The target was the energy transducer TonB from Fretibacterium sp. OH1220_COT-178.

Target sequence (possibly a single domain): MDVGTLKILSKTPPEYPLFSRRRREEGKLTILITIESGRVVDAVVENGSGHARLDEAALKAVRTWRFDHAGRIRARVPVSFRLER

Starting nanobody, numbered sequentially along the chain: QVQLVESGGGLVQAGGSLRLSCAASGFTVSSYSMAWYRQAPGKEREWVAAILSDGGSTKYADSVKGRFTISRDNAKNTVYLQMNSLKPEDTAVYYCYVGRPRAYWGQGTQVTVSA

Computed backbone of the complex, before any changes:
Amino acid sequence: MDVGTLKILSKTPPEYPLFSRRRREEGKLTILITIESGRVVDAVVENGSGHARLDEAALKAVRTWRFDHAGRIRARVPVSFRLER
Amino acid sequence: QVQLVESGGGLVQAGGSLRLSCAASGFTVSSYSMAWYRQAPGKEREWVAAILSDGGSTKYADSVKGRFTISRDNAKNTVYLQMNSLKPEDTAVYYCYVGRPRAYWGQGTQVTVSA
């Protein structure tokens, strides 16, 4: 299931790591999360960005999200890190 | 008390094979997605492979597709990484990961591939 089909109660965006900005690292990743009673109880990168710092920043953020969902469900979270010029 | 203990690393010649094991305790491996990462000297940690909780779908980094296979043995509560056709570029410390309820990492196991 795509995370975009769920009602999100609380969402902190991933922080772009300073080290990654300085090295100009960019990329896209997909995280598979399991949500149980509105909380993220499992999160794993299923398609990495090519940069561990970006992947870790995304995982850190997604674990804090809260959802309006009473049961247990799995969702895919696309995350993109791009530098503006 | 989640613990992940990697084993099976070692020295191997290019073209050889190794199988890494990640023995898990404190949770059931079949219920959660798990992953392998690696870190070569002087480089940042790199995602390698994942086995997903959706029935065991597997995903791989492009650099290892066709050479590495992630699997699990639910009876032994263990996840494996079968590494074939090894290259010197695969030299790294390999780490097992689970993200429940937060990130847990194993201690790592060293893999060295000599030319």

All structures and outcomes described here were computed, and none was measured experimentally.

The first step, Ser53Asp in CDR2 of the nanobody, was predicted to diminish binding relative to its parent, the starting design. Ser53 had hydrogen-bonded to target Arg74, partly through backbone. Although aspartate can pair with arginine, the mutant could not be placed reliably on the target, so its contacts remained unknown.

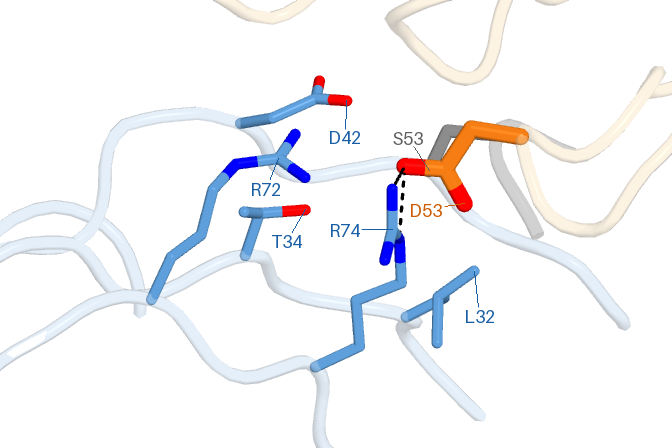
Ser53Asp near target Asp42, Arg72 and Arg74, with the old side chain in gray, the new one in orange and target residues in blue. Here and below, any dashes link polar atoms that lie close in one sampled model; the text follows the consensus of the predictions, so the two can differ.

Ala103Gln in CDR3 ranked worse. Ala103 had only grazed target Arg63, and the glutamine variant had no dependable binding geometry. So marginal a contact did not explain the loss.

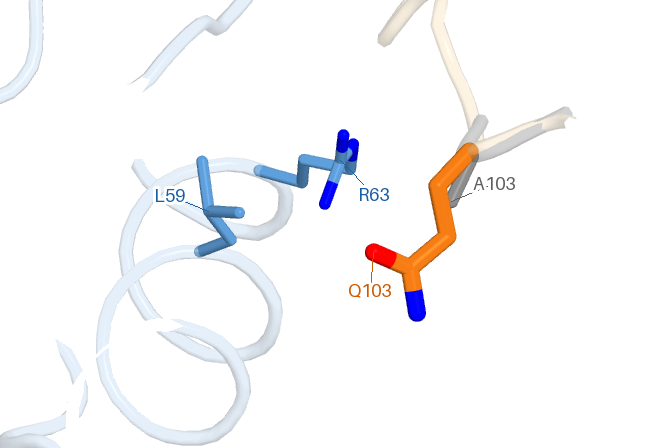
Ala103Gln with target Leu59 and Arg63.

Tyr97Met in CDR3 was predicted to be tolerated, ranking level with the parent. Tyr97 had rested against target Val44 and hydrogen-bonded to Arg63 and the Ala43 backbone, whereas methionine merely brushed target Leu59. Among other shifts, binder Ser33 gained a hydrogen bond to target Asp42, and binder Asp54 moved its salt bridge from target Arg76 to Arg74. These adjustments may have offset the lost contacts, but the mutation was not kept.

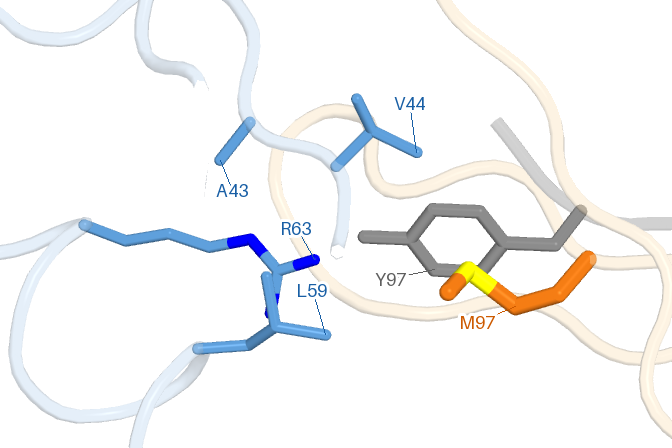
Tyr97Met with target Ala43, Val44, Leu59 and Arg63.

With Ser33Thr in CDR1, predicted binding was much weaker. Ser33 had made a backbone hydrogen bond to target Asp42 and lain against Val44, both strand residues. The mutant complex was poorly defined. Because threonine keeps the hydroxyl, its extra methyl group was the likely difficulty.

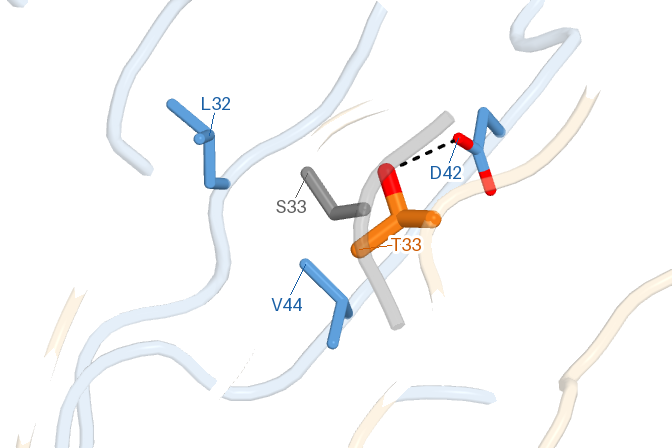
Ser33Thr with target Leu32, Asp42 and Val44.

Leu52Tyr in CDR2 came out behind in the prediction. Leucine had contacted target Leu32 and Glu46, while tyrosine yielded no trustworthy arrangement of the two chains. The phenol ring may have been too large or too polar for this site.

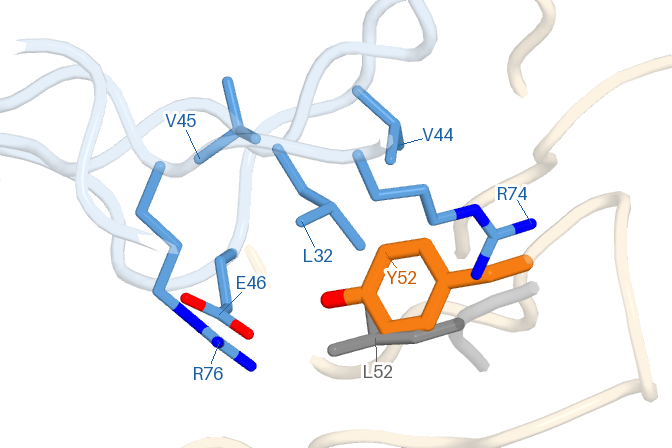
Leu52Tyr with target Leu32, Val44, Glu46 and Arg74.

Ala35Ile in CDR1 was predicted to be damaging. Ala35 had been in only faint contact with target Val44, and the mutant's placement was uncertain. That faint contact apparently did not signal a gap that a larger hydrophobic group could usefully fill.

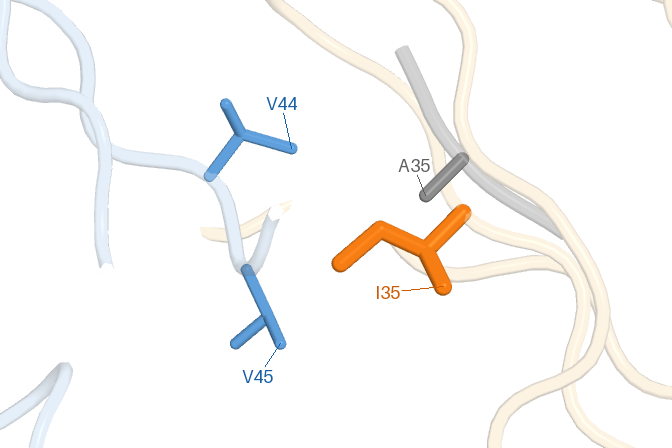
Ala35Ile with target Val44 and Val45.

Tyr97Asp ranked far worse. The tyrosine's contacts with target Ala43, Val44 and Arg63 gave way to an unresolved interface. Since methionine had been tolerated, the position seemed to accept a long, largely nonpolar side chain but not a short, charged one.

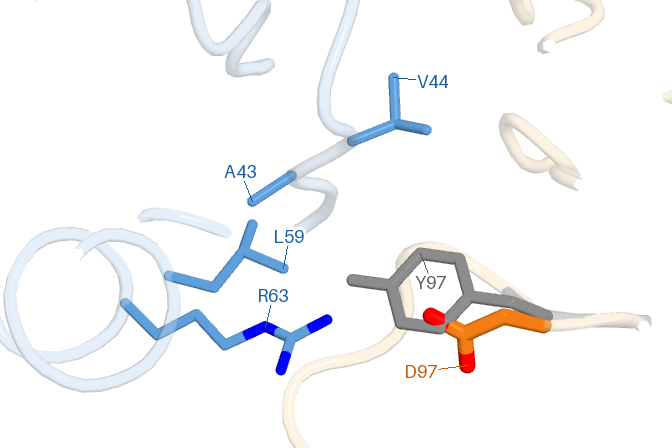
Tyr97Asp with target Ala43, Val44, Leu59 and Arg63.

Lys59Asp in CDR2 was predicted to diminish binding sharply. Lys59 had lain against target Glu46, so the mutation would put a negative charge beside an acidic residue. Repulsion was a plausible cause, although the mutant complex was too uncertain to show it.

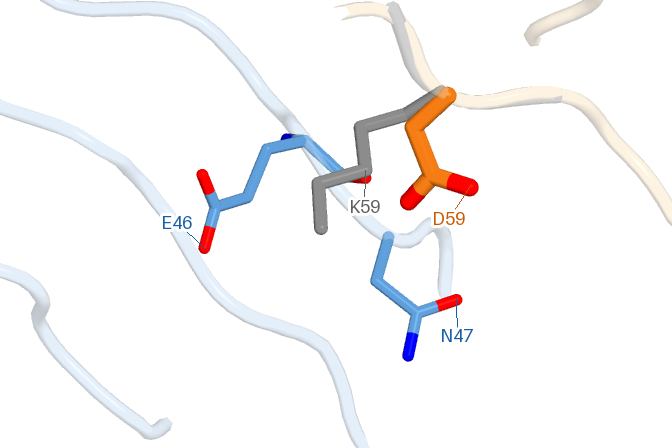
Lys59Asp, laid onto the parent's pose, with target Glu46 and Asn47.

Ser33Ile came out far behind in the prediction. No credible interface replaced the one in which serine met target Asp42 and Val44. Like threonine, isoleucine branches at the beta carbon, which again suggested crowding against the target strand.

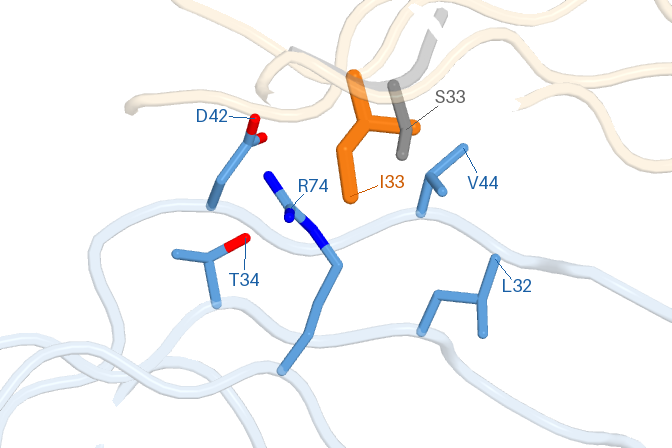
Ser33Ile with target Leu32, Thr34, Asp42 and Val44.

Predicted binding was weaker with Ser53Trp. The mutation removed a small hydrogen-bonding partner of target Arg74, and the nanobody's position became ambiguous. Together with the aspartate result, this suggested that a compact, neutral polar group suited the site.

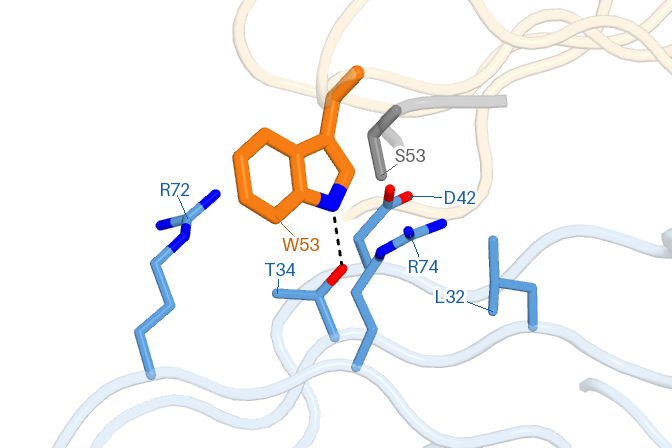
Ser53Trp with target Asp42, Arg72 and Arg74.

Leu52Phe ranked worse. Where leucine had met target Leu32 and Glu46, no contacts could be assigned with confidence to phenylalanine. Both aromatic replacements had now fallen behind, implicating ring size more than the tyrosine hydroxyl.

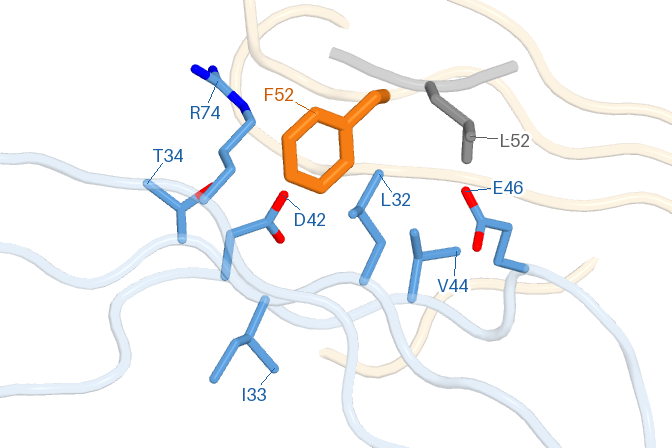
Leu52Phe with target Leu32, Val44, Glu46 and Arg74.

Tyr32Asn in CDR1 left predicted binding essentially unchanged. Tyr32 had leaned on target Asp42, which asparagine scarcely reached, and binder Ser53 lost its backbone hydrogen bond to target Arg74. The tyrosine ring thus appeared dispensable, but the starting design remained the parent.

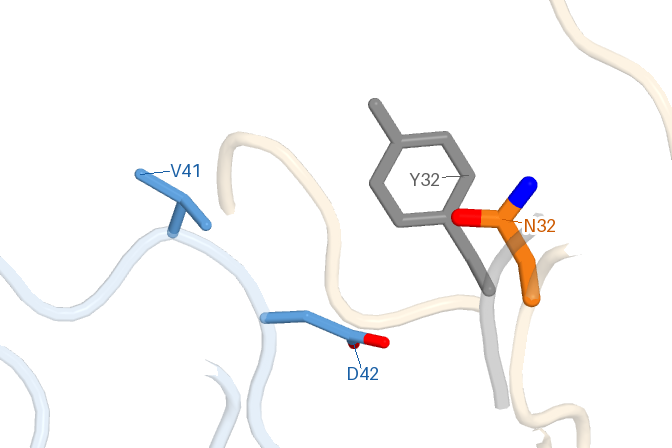
Tyr32Asn with target Val41 and Asp42.

Tyr32His was predicted to boost binding, and this variant became the parent. Histidine made less contact with target Asp42 than tyrosine had, so the benefit was probably indirect. Binder Ser33 gained a hydrogen bond to Asp42, and framework residues Tyr37 and Glu46 settled against target Ala52 and Gly50, respectively. In exchange, binder Leu52 left target Glu46, binder Ser53 lost its backbone bond to Arg74, and binder Asp54 lost its salt bridge to Arg76. The Ser33 gain and these losses had also accompanied the neutral Tyr97Met step, so the framework contacts may have made the difference.

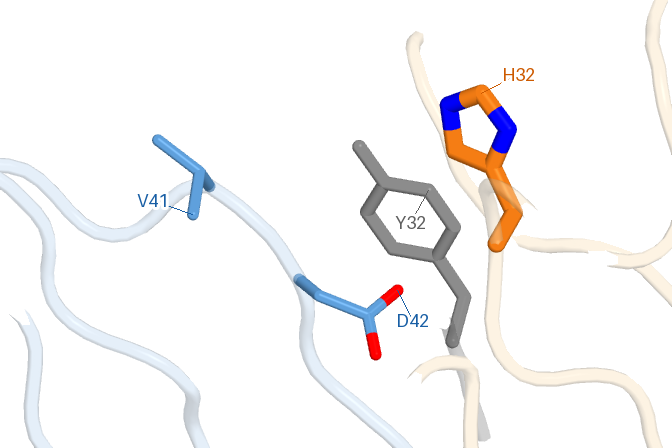
Tyr32His with target Val41 and Asp42.

Ser33Val, made on the His32 parent, was predicted to be severely damaging. Serine now had an additional hydrogen bond to target Asp42 and still touched Val44, whereas the valine variant found no well-defined orientation. Valine lacks the hydroxyl, but the feature shared by all three replacements was beta branching, which made added bulk the simplest explanation.

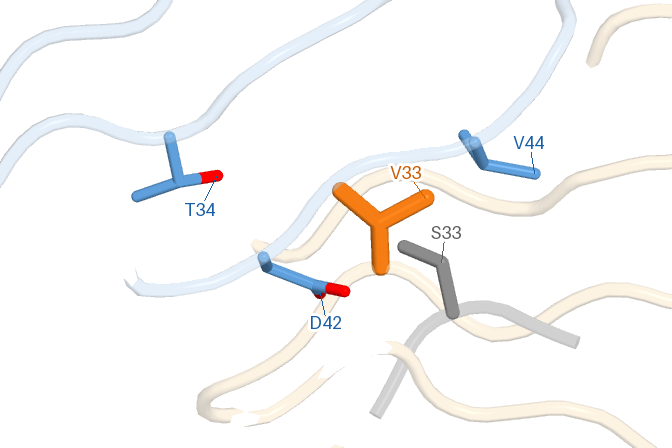
Ser33Val with target Thr34, Asp42 and Val44.

With Leu52Val, predicted binding was much stronger, and the mutation was carried forward alongside Tyr32His. In the parent, Leu52 had touched target Leu32 and Arg74; valine kept the hydrophobic contact with Leu32. Nearby, binder Asp54 gained a salt bridge to target Arg72 and a backbone hydrogen bond to Arg74. Binder Glu46 lost contact with target Gly50, and binder Ser53 lost a hydrogen bond to target Asp42. The shorter side chain may have let CDR2 sit closer to the two arginines, consistent with the poorer ranking of the larger aromatics.

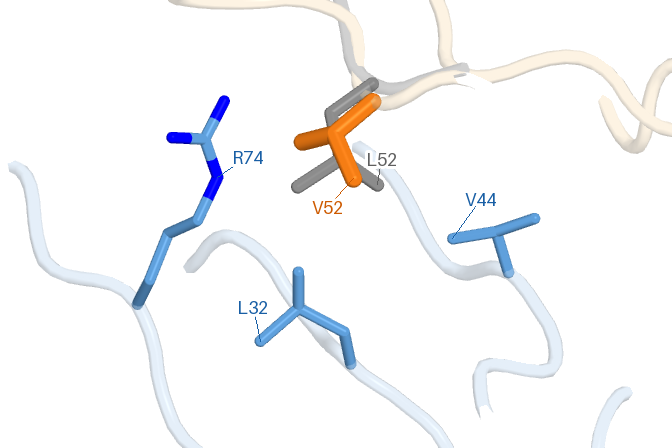
Leu52Val with target Leu32, Val44 and Arg74.

Asp54Tyr in CDR2 ranked about the same as the new parent and was not retained. Aspartate had formed salt bridges with target Arg72 and Arg74, which tyrosine only skimmed. Binder Ser53 regained its backbone hydrogen bond to Arg74, perhaps compensating in part, but the contacts did not fully explain why losing the charge pairs cost so little.

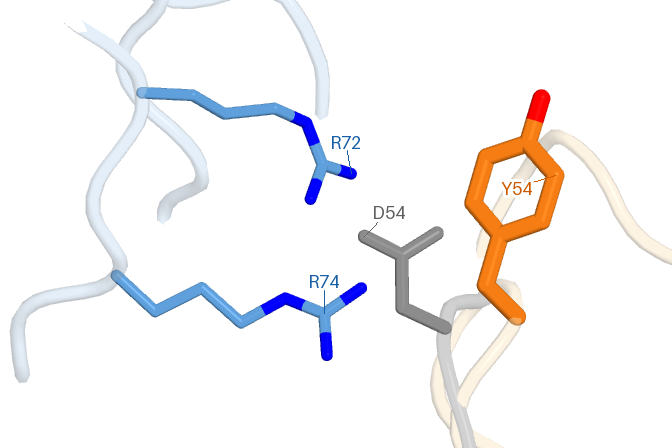
Asp54Tyr with target Arg72 and Arg74.

Arg100Met in CDR3 was predicted to be advantageous and was kept. Arginine had made no consistent contact with the target, whereas methionine lay against target Val41, Asp42 and Arg63. A flexible, uncharged side chain probably suited the valine and avoided placing a positive charge near Arg63. Farther away, framework Glu44 gained close contact and a hydrogen bond with target His51, as well as a hydrogen bond to the target Arg53 backbone.

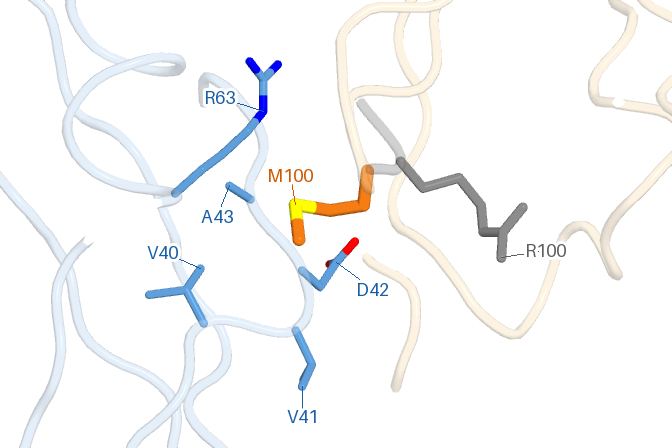
Arg100Met with target Val41, Asp42 and Arg63.

The best design overall, Tyr32His + Leu52Val + Arg100Met, ranked far better than the starting nanobody, and its interface was predicted with confidence.

Final sequence: QVQLVESGGGLVQAGGSLRLSCAASGFTVSSHSMAWYRQAPGKEREWVAAIVSDGGSTKYADSVKGRFTISRDNAKNTVYLQMNSLKPEDTAVYYCYVGMPRAYWGQGTQVTVSA

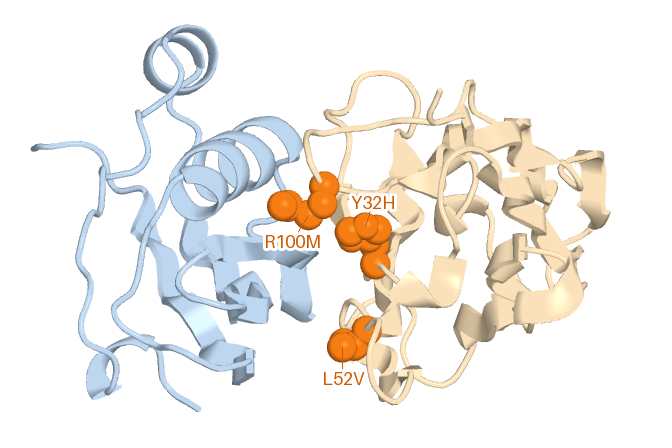
The final complex, with the target in pale blue, the nanobody in pale orange and the side chains of Tyr32His + Leu52Val + Arg100Met as orange spheres.

Taken together, the predictions favored a binder with compact side chains facing the target strands around Leu32, Asp42 and Val44. Serine was preferred at binder positions 33 and 53, and histidine at 32; all three hydrogen-bonded to target Asp42 in the final model. Position 52 did best with a small aliphatic residue against target Leu32, and position 59 with lysine beside target Glu46. In CDR3, the predictions favored long, uncharged side chains: tyrosine or methionine at 97, near the target helix bearing Leu59 and Arg63, and methionine at 100. Binder Asp54 paired with target Arg72, although its charge appeared optional.

The nanobody framework supplied the rest of the modelled interface, with Trp47 along target Val45 to Gly48, and Tyr37, Glu44 and Arg45 around target His51 to Arg53. These positions were never mutated, so their preferences remained untested. The predictions disfavored beta-branched residues at binder position 33, aromatic rings at 52, tryptophan at 53, aspartate at 53, 59 or 97, and the larger side chains tried in place of alanine at 35 and 103.